The target is the AraC effector-binding domain-containing protein from unclassified Sphingomonas.

Target sequence: MTPRLVDGAALHLAGIRRRHAPGKMPAESRRQWMDLVALGNLPGQVSQIAYGLHLEAPDAATVDYFTAVEVAGFDGLPDTVERMILPAQRYAMFAHDGHVNDARTLRARIAAEHGGKFGTPDFERFHESFDPISATGRIELWFPLAP

Starting binder sequence: RRRERFRRLLDSGLSDAQFEFILRWVALYLAQFMDDADDDDDDDDGFSDDEQAELKKIRRELTEVYQKYLADGGREEYRRELISILKRFFDIVY

Here is the predicted structure of the unmutated complex.
């Protein structure tokens, strides 16, 4: 599987960060996404593109997951909203056009095939053109390139 | 609480982009919940048999009404119907 190499701009991200046990991740992340949606538009939100970020976890019993949207800056954000800046950096980007459930499998396969090449956080980027009925659309998997 | 927050959001005069964002993520929730090969997800969510049956019905209704919404260029009648369906979804999930 061959990625595109892309230079990503710095991102200001705002959303909901939670830690999960790996076995509970499917159900708990579904709830986490709904909690993000329930915030509505955040102050300074620049698009309806959504990000699911896999942060560096403190141990193997933890998945540290951040569901977010891009904002222009952090002014006016509620105290309940987590903030993160990703620096401008290079990524390996894998595009998936298909069912959302296949994207999870794809991420696992990429990690196995390309282990050791990528940094953290890696993230899912959901395009605004995603079809809600078929649960299909363009989902990008972005992996920081290790320096 | 969260149920009341969702109801307020849905009644707030959402832009088309916001509305479709909500639809997208509710549809994703339903697809992951019902189409996942791992059957344990249903039990982990804690839904009763009646709630699971209602969620299946909600998915079917969303599919049917959303197709009409797209075909008719986002007619307000279908938008209101979709909002009603979304409220039923959130009443079960939250």
């Amino acid at each position: 599987m061959t990625p595109r190499l892309v230079d990503g701009a710095a991102l200001h991200l705002a959303g909901i960060r939670r830690r999960h046990a790996p076995g509970k991740m499917p159900a708990e992340s579904r709830r986490q996404w709904m909690d993000l949606v329930a915030l509505g538009n955040l102050p300074g939100q620049v698009s309806q593109i959504a990000y699911g970020l896999h942060l560096e976890a403190p141990d193997a019993a933890t998945v540290d997951y951040f569901t977010a949207v891009e904002v222009a800056g952090f002014d006016g954000l509620p105290d309940t909203v987590e903030r993160m800046i990703l620096p401008a950096q290079r990524y390996a980007m894998f595009a998936h056009d298909g069912h959302v459930n296949d994207a999870r499998t794809l991420r696992a396969r990429i990690a196995a095939e390309h282990g050791g090449k990528f940094g953290t956080p890696d993230f899912e980027r959901f395009h605004e053109s995603f079809d809600p009925i078929s649960a299909t659309g363009r989902i990008e998997l972005w992996f920081p390139l290790a320096p | 609480r969260r149920r009341e927050r969702f109801r307020r959001l849905l009644d707030s005069g959402l832009s088309d982009a916001q509305f479709e964002f909500i639809l997208r993520w509710v549809a994703l929730y339903l697809a992951q919940f019902m189409d996942d090969a791992d059957d344990d997800d249903d039990d982990d969510d804690g839904f009763s048999d009646d709630e699971q049956a209602e969620l299946k019905k909600i998915r079917r209704e969303l599919t049917e009404v959303y197709q009409k919404y797209l075909a008719d260029g986002g007619r307000e009648e279908y938008r209101r119907e979709l909002i009603s369906i979304l409220k039923r979804f959130f009443d079960i999930v939250y």

Every structure here is computed, and every verdict on binding is likewise a calculation, drawn from how a structure prediction model rates the interface; nothing is measured, so whether any design really binds is unknown.

Problem: The first round makes the replacements Tyr29→Met/Tyr66→Phe in the binder. Tyr29 sits on helix 2 and Tyr66 on helix 4. Can both positions do without a tyrosine?

Solution: The pair ranks worse, so the starting design remains the best design so far. Tyr29 lies against the target's Arg30 and Met34; Met29 touches Trp33 and Met34 instead, giving up Arg30. Phe66 keeps the contacts of Tyr66 with the target's Pro132 and Ile133. One plausible reason is that methionine has no aromatic ring to lay against an arginine, but the two replacements are not separated.

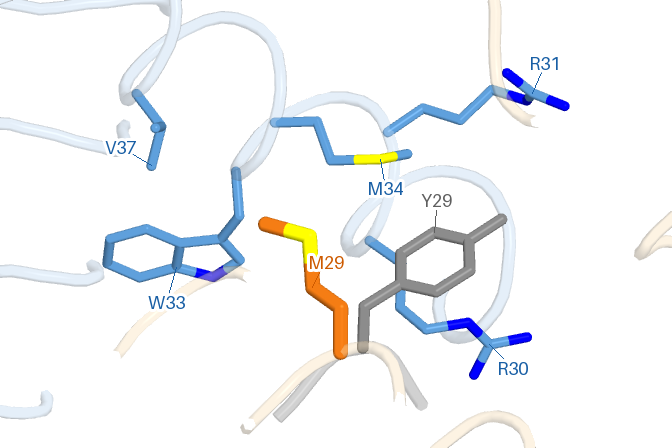
Tyr29→Met on the binder, old side chain gray and new one orange, beside the target's Arg30, Arg31, Trp33, Met34 and Val37 in blue. Each close-up shows one of several predicted models, with close polar atoms joined by dashes; the description keeps to bonds found in a majority of the models.

Problem: Arg24→Ala/Tyr94→Phe trims a long charged side chain on helix 2 and removes one hydroxyl from the loop at the binder's C-terminal end. How much do those groups matter?

Solution: Together they are predicted to be very harmful, and the best design so far is unchanged. Arg24 hydrogen-bonds to the backbone of the target's Glu128 and rests on Glu128, Phe130 and Pro132. Tyr94 hydrogen-bonds to Asp35 and to the backbone of Arg31. With both changed, the model no longer settles on a placement for the binder. Alanine has neither the charge nor the length of arginine, and phenylalanine cannot hydrogen-bond through its side chain, so either loss may contribute.

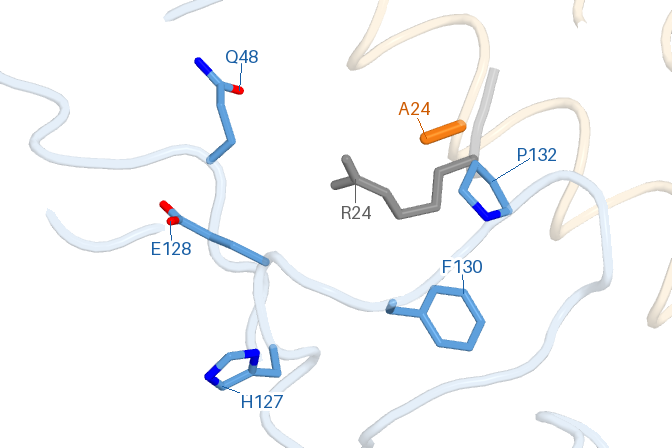
Arg24→Ala on the binder, with the target's Gln48, His127, Glu128, Phe130 and Pro132.

Problem: Arg24→Phe/Tyr29→Thr puts a bulky ring at position 24 and a small polar side chain at 29, both on helix 2. Can bulk stand in for charge, and a small residue for an aromatic one?

Solution: This design is expected to be a far weaker binder, and it is not carried forward. Again the predicted complex has no dependable arrangement, so there are no new contacts to read. What is at stake is the hold of Arg24 on the target's Glu128, Phe130 and Pro132, and that of Tyr29 on Arg30 and Met34. Phenylalanine brings size without charge, and threonine is much smaller than tyrosine; which matters more is left open.

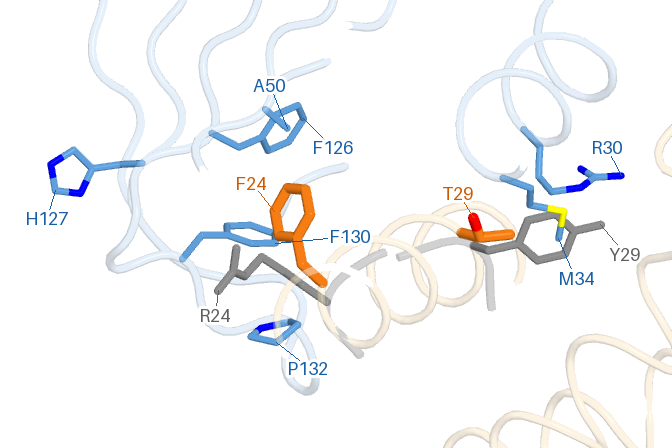
Arg24→Phe and Tyr29→Thr on the binder, with the target's Arg30, Met34, Ala50, Phe126, His127, Phe130 and Pro132.

Problem: Arg24→Ala/Trp25→Pro alters two neighbors in the middle of helix 2. What happens when a charged residue and a large aromatic one both give way to small side chains?

Solution: The double replacement underperforms badly in silico, leaving the best design so far in place. Trp25 fills a patch formed by the target's Trp33, Val37, Ala50 and Phe126, next to where Arg24 holds on to Glu128. The model finds no trustworthy pose without them. Proline covers far less surface than tryptophan and also fits poorly within a helix, which may add to the loss of arginine's charge.

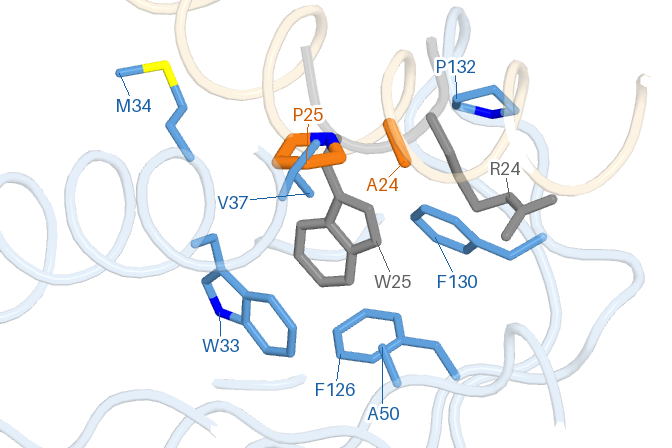
Trp25→Pro and Arg24→Ala on the binder, with the target's Trp33, Met34, Val37, Ala50, Phe126, Phe130 and Pro132.

Problem: Tyr29→Arg/Leu62→Phe places a positive charge on helix 2 and a larger ring on helix 4. Does position 29 accept a long, charged side chain?

Solution: The result ranks far worse, and the best design so far stands. Tyr29 is in contact with the target's Arg30 and Met34, whereas Leu62 has no steady contact with the target to begin with. The new complex is not placed with confidence. An arginine facing the target's Arg30 would set like charges near each other, a likely handicap, though Leu62→Phe could also play a part.

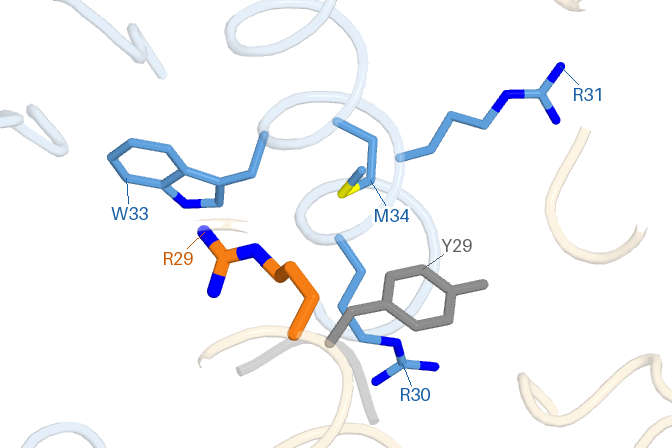
Tyr29→Arg on the binder, with the target's Arg30, Arg31, Trp33 and Met34.

Problem: Ile22→Tyr/Tyr29→His enlarges one helix 2 side chain and shrinks another. Is a smaller, more polar ring enough at position 29, with a bigger one at 22?

Solution: The model says no, by a wide margin: the pair is predicted to be strongly harmful and is dropped. Ile22 lies on the target's Val37, and Tyr29 on Arg30 and Met34. Neither new side chain receives a reliable position. Histidine keeps an aromatic ring but is smaller and more polar than tyrosine, which may suit Met34 less well; the bulkier Tyr22 may equally be to blame.

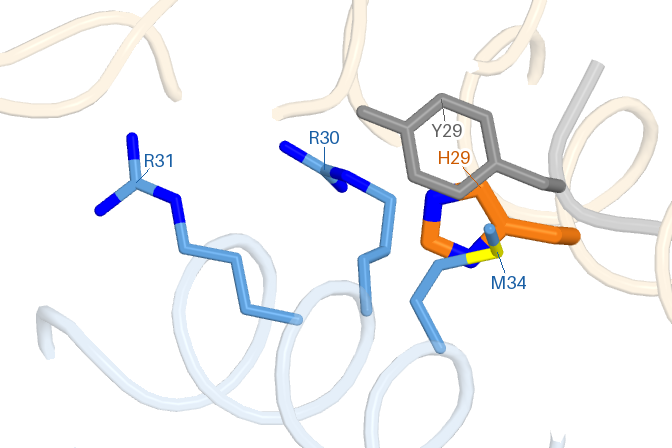
Tyr29→His on the binder, with the target's Arg30, Arg31 and Met34.

Problem: Trp25→Tyr/Asp41→Gln exchanges one aromatic residue for another on helix 2 and removes a negative charge from helix 3. Does position 25 need tryptophan itself?

Solution: The replacements look harmless, ranking about level with the best design so far, which is kept. Tyr25 still covers the target's Trp33, Val37 and Ala50. It loses Phe126 but hydrogen-bonds to the backbone of Gln48 and Ala50. Nearby, Leu28 picks up Phe126, while Arg24 loses Phe130. Position 41 has no steady target contact before or after. Tyrosine is probably large and aromatic enough to hold most of the patch.

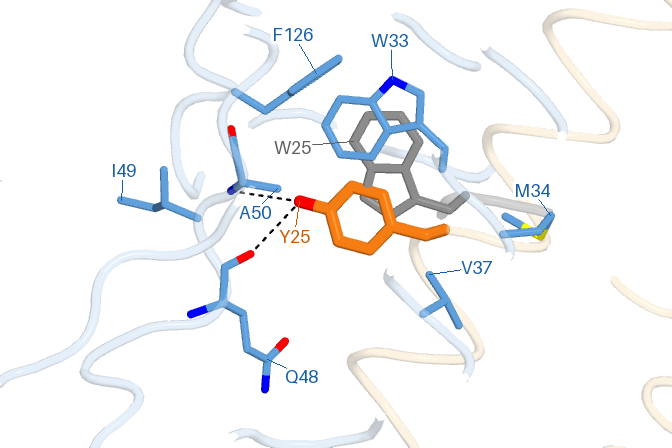
Trp25→Tyr on the binder, with the target's Trp33, Met34, Val37, Gln48, Ile49, Ala50 and Phe126.

Problem: Arg24→Asn/Val26→Thr keeps position 24 polar but shortens it and removes its charge, and makes 26 more polar. Is polarity alone enough at position 24?

Solution: This pair is expected to bind far more weakly, and the design does not change. Arg24 carries the contacts with the target's Glu128, Phe130 and Pro132, while Val26 only grazes Met34. The pose is again unreliable. Asparagine can hydrogen-bond, yet it is shorter than arginine and uncharged, which probably counts against it. Given the slight contact of Val26, Arg24→Asn is the likelier cause, but that is not isolated.

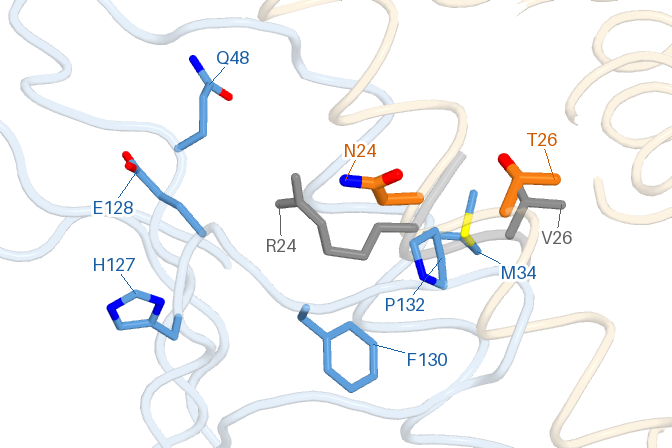
Arg24→Asn and Val26→Thr on the binder, with the target's Met34, Gln48, His127, Glu128, Phe130 and Pro132.

Problem: Ala31→His/Val93→Ile enlarges two side chains near the edge of the contact, one on helix 2 and one on helix 5. Is there room to fill?

Solution: The pair outperforms the best design so far in silico and takes its place. Ala31 makes only marginal contact with the target's His99, Asn101 and Ala135; His31 lies against Ala135, and its backbone hydrogen-bonds to Asn101. Ile93, where valine only brushes Arg31, now has a backbone hydrogen bond to that residue. The binder's Asp35 and Asp36 also gain salt bridges, to the target's Arg104 and Arg30. Larger side chains may simply cover more surface, but the gain belongs to the pair.

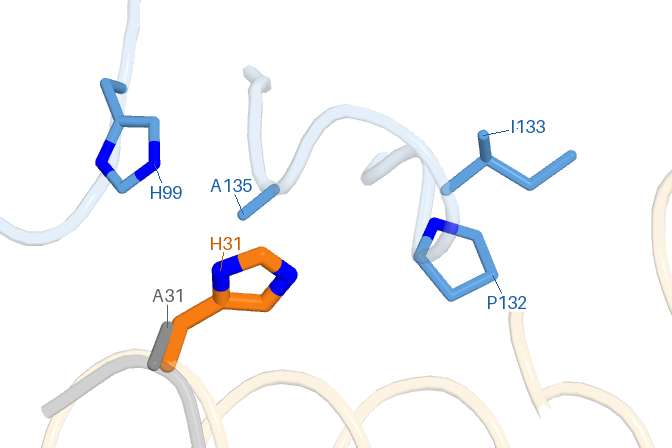
Ala31→His on the binder, with the target's His99, Pro132, Ile133 and Ala135.

Problem: Phe33→Tyr/Phe89→Glu adds a hydroxyl on helix 2 and swaps a greasy ring for a negative charge on helix 5. Can these two places take on polarity?

Solution: As a pair they rank far worse and are left out. Phe33 rests on the target's Arg30, and Phe89 on Met34; after the change the model commits to no clear pose. Glutamate is charged where phenylalanine meets a nonpolar methionine, so it is the more suspect of the two, though this round cannot prove it.

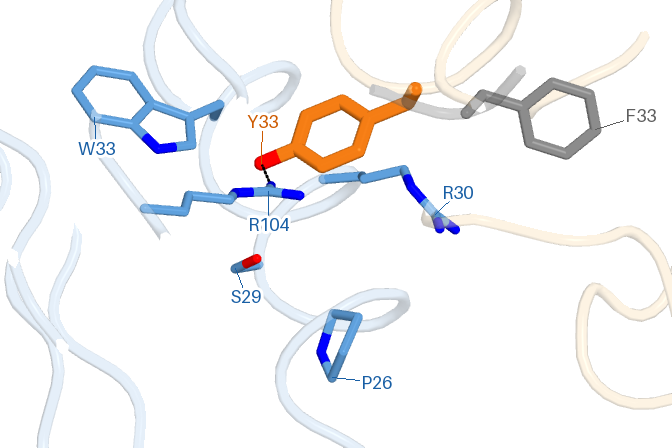
Phe33→Tyr on the binder, with the target's Pro26, Ser29, Arg30, Trp33 and Arg104.

Problem: Arg24→Ala/Trp25→Pro returns, now in the design carrying His31 and Ile93. Does the altered surrounding make the pair tolerable?

Solution: It does not; the replacements are again predicted to be severely harmful, and the best design so far holds. Here Arg24 hydrogen-bonds to the backbone of both Gln48 and Glu128 on the target, and Trp25 still covers Trp33, Val37, Ala50 and Phe126. Confidence in the pose disappears once more. The same inference serves: charge and bulk are lost side by side, with no way to apportion the harm.

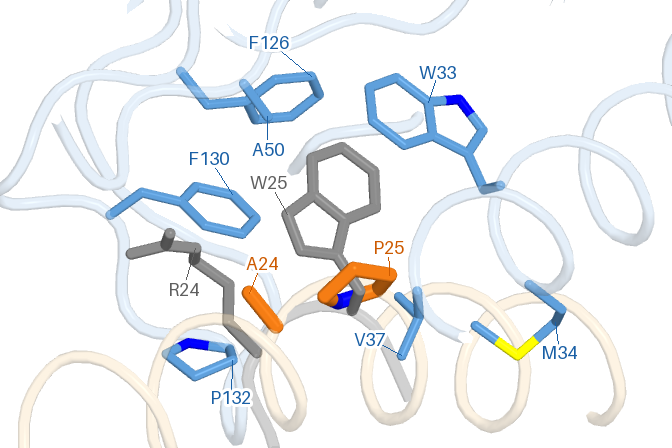
Trp25→Pro and Arg24→Ala on the binder in its updated form, with the target's Trp33, Met34, Val37, Ala50, Phe126, Phe130 and Pro132.

Problem: Asp45→Ala/Tyr94→Val removes a negative charge from helix 3 and an aromatic, hydrogen-bonding side chain from the C-terminal loop. Can the rest of the interface compensate?

Solution: This version is expected to be a much weaker binder and is set aside. Asp45 forms a salt bridge with the target's Arg30, and Ala45 has no steady contact. Tyr94 touches Arg31 and hydrogen-bonds to Asp35 and to the backbone of Met34 and Asp35; Val94 does none of this. The salt bridge from the binder's Asp35 to Arg104 goes too. Neither alanine nor valine can replace the lost charge or hydrogen bonds, a likely reason for the drop.

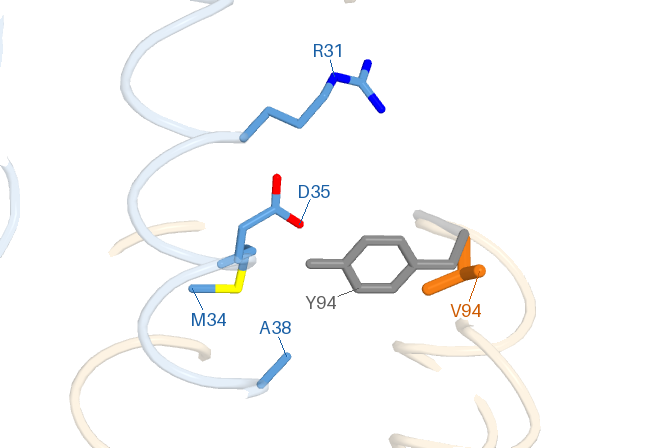
Tyr94→Val on the binder, with the target's Arg31, Met34, Asp35 and Ala38.

Problem: Arg5→Leu/Leu28→Ile replaces a charged residue on helix 1 with a nonpolar one and reshapes a side chain on helix 2. Do such modest changes register?

Solution: They do: the new design ranks better and becomes the best design so far. Leu28 touches the target's Val100, and Ile28 touches both Val100 and Phe130. Arg5 has only faint contact with Ala38 and Leu39, and Leu5 has no steady contact at all. Isoleucine is as nonpolar as leucine but branches differently, which may help it meet Phe130. The contacts do not explain any contribution from position 5.

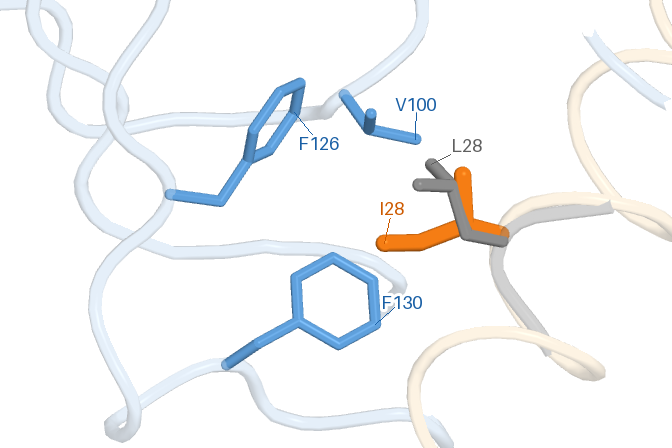
Leu28→Ile on the binder, with the target's Val100, Phe126 and Phe130.

Problem: Phe21→Tyr/Phe33→Tyr gives two helix 2 phenylalanines a hydroxyl each. Does the added polarity change anything?

Solution: Hardly: the pair is predicted to be harmless, ranking about the same, and the existing design is retained. Tyr21 stays on the target's Val37 and Gln48 but loses Ala50, while Tyr33 remains on Arg30. The binder's Tyr94 gains contact with Asp35. Keeping both aromatic rings probably preserves most of the packing.

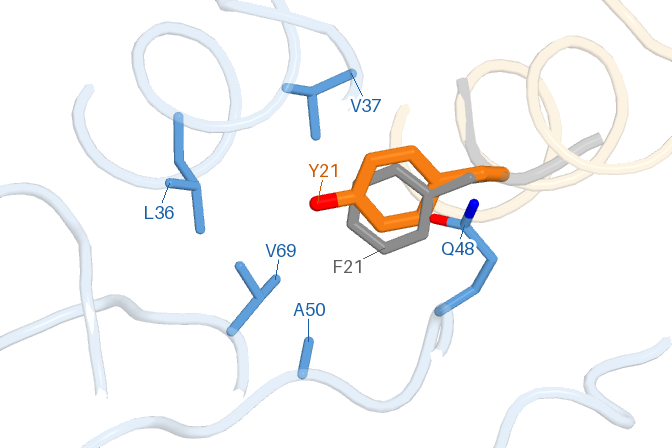
Phe21→Tyr on the binder, with the target's Leu36, Val37, Gln48, Ala50 and Val69.

Problem: Trp25→Met/Thr63→Ile tries a flexible nonpolar side chain on helix 2 and a more greasy one on helix 4. Must position 25 be aromatic?

Solution: Apparently not, since the design performs about level with the best design so far, which is kept. Met25 still covers the target's Trp33, Val37 and Ala50, losing only Phe126. Ile63 stays on Ile133, as Thr63 does, and the binder's His31 gains a hydrogen bond to the backbone of Pro132. Methionine is nonpolar and fairly long, which may be enough here.

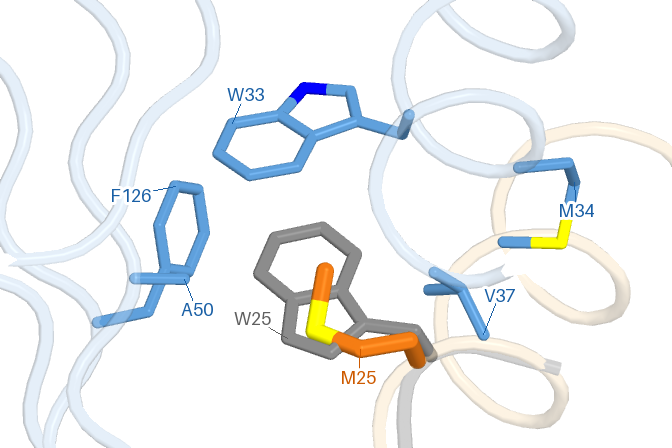
Trp25→Met on the binder, with the target's Trp33, Met34, Val37, Ala50 and Phe126.

The overall best is therefore the design with Arg5→Leu, Leu28→Ile, Ala31→His and Val93→Ile, which ranks far better than the starting binder.

Final binder sequence: RRRELFRRLLDSGLSDAQFEFILRWVAIYLHQFMDDADDDDDDDDGFSDDEQAELKKIRRELTEVYQKYLADGGREEYRRELISILKRFFDIIY

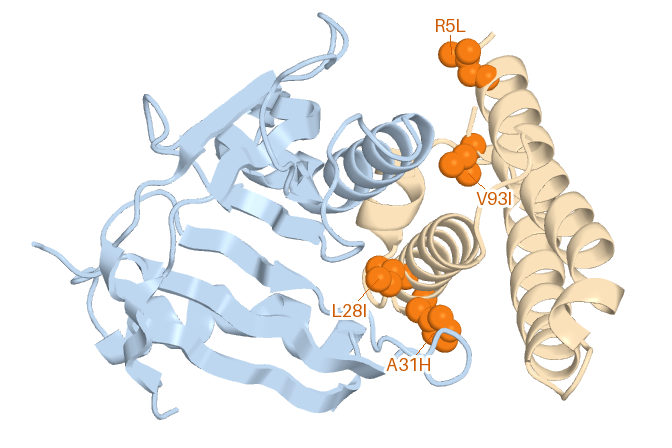
The whole final complex, target pale blue and binder pale orange, with the side chains at positions 5, 28, 31 and 93 that differ from the start as orange spheres.

What does this target want from a binder? The predictions favor a helix 2 that carries most of the interface. At position 24 they favor arginine: alanine, phenylalanine and asparagine all appear only in designs that fall far behind, though always with a second replacement. Position 25 wants a sizeable side chain against Trp33, Val37 and Ala50 of the target; tryptophan, tyrosine and methionine all serve, while proline features only in failures shared with Arg24→Ala. Position 29 favors tyrosine against Arg30 and Met34, as methionine, threonine, arginine and histidine all come in pairs that rank worse. Isoleucine at 28 and histidine at 31 belong to the gains, each alongside a partner. Aromatic rings suit 21 and 33, with or without a hydroxyl.

Beyond helix 2, the predictions favor tyrosine at 94 and phenylalanine at 89, and aspartates facing the target's Lys24, Arg30 and Arg104, although Asp45 is tested only together with Tyr94. The things to avoid are uncharged residues at 24, proline at 25, a positive charge at 29 and a negative one at 89. Because every round pairs two replacements, these remain leanings, best checked one residue at a time.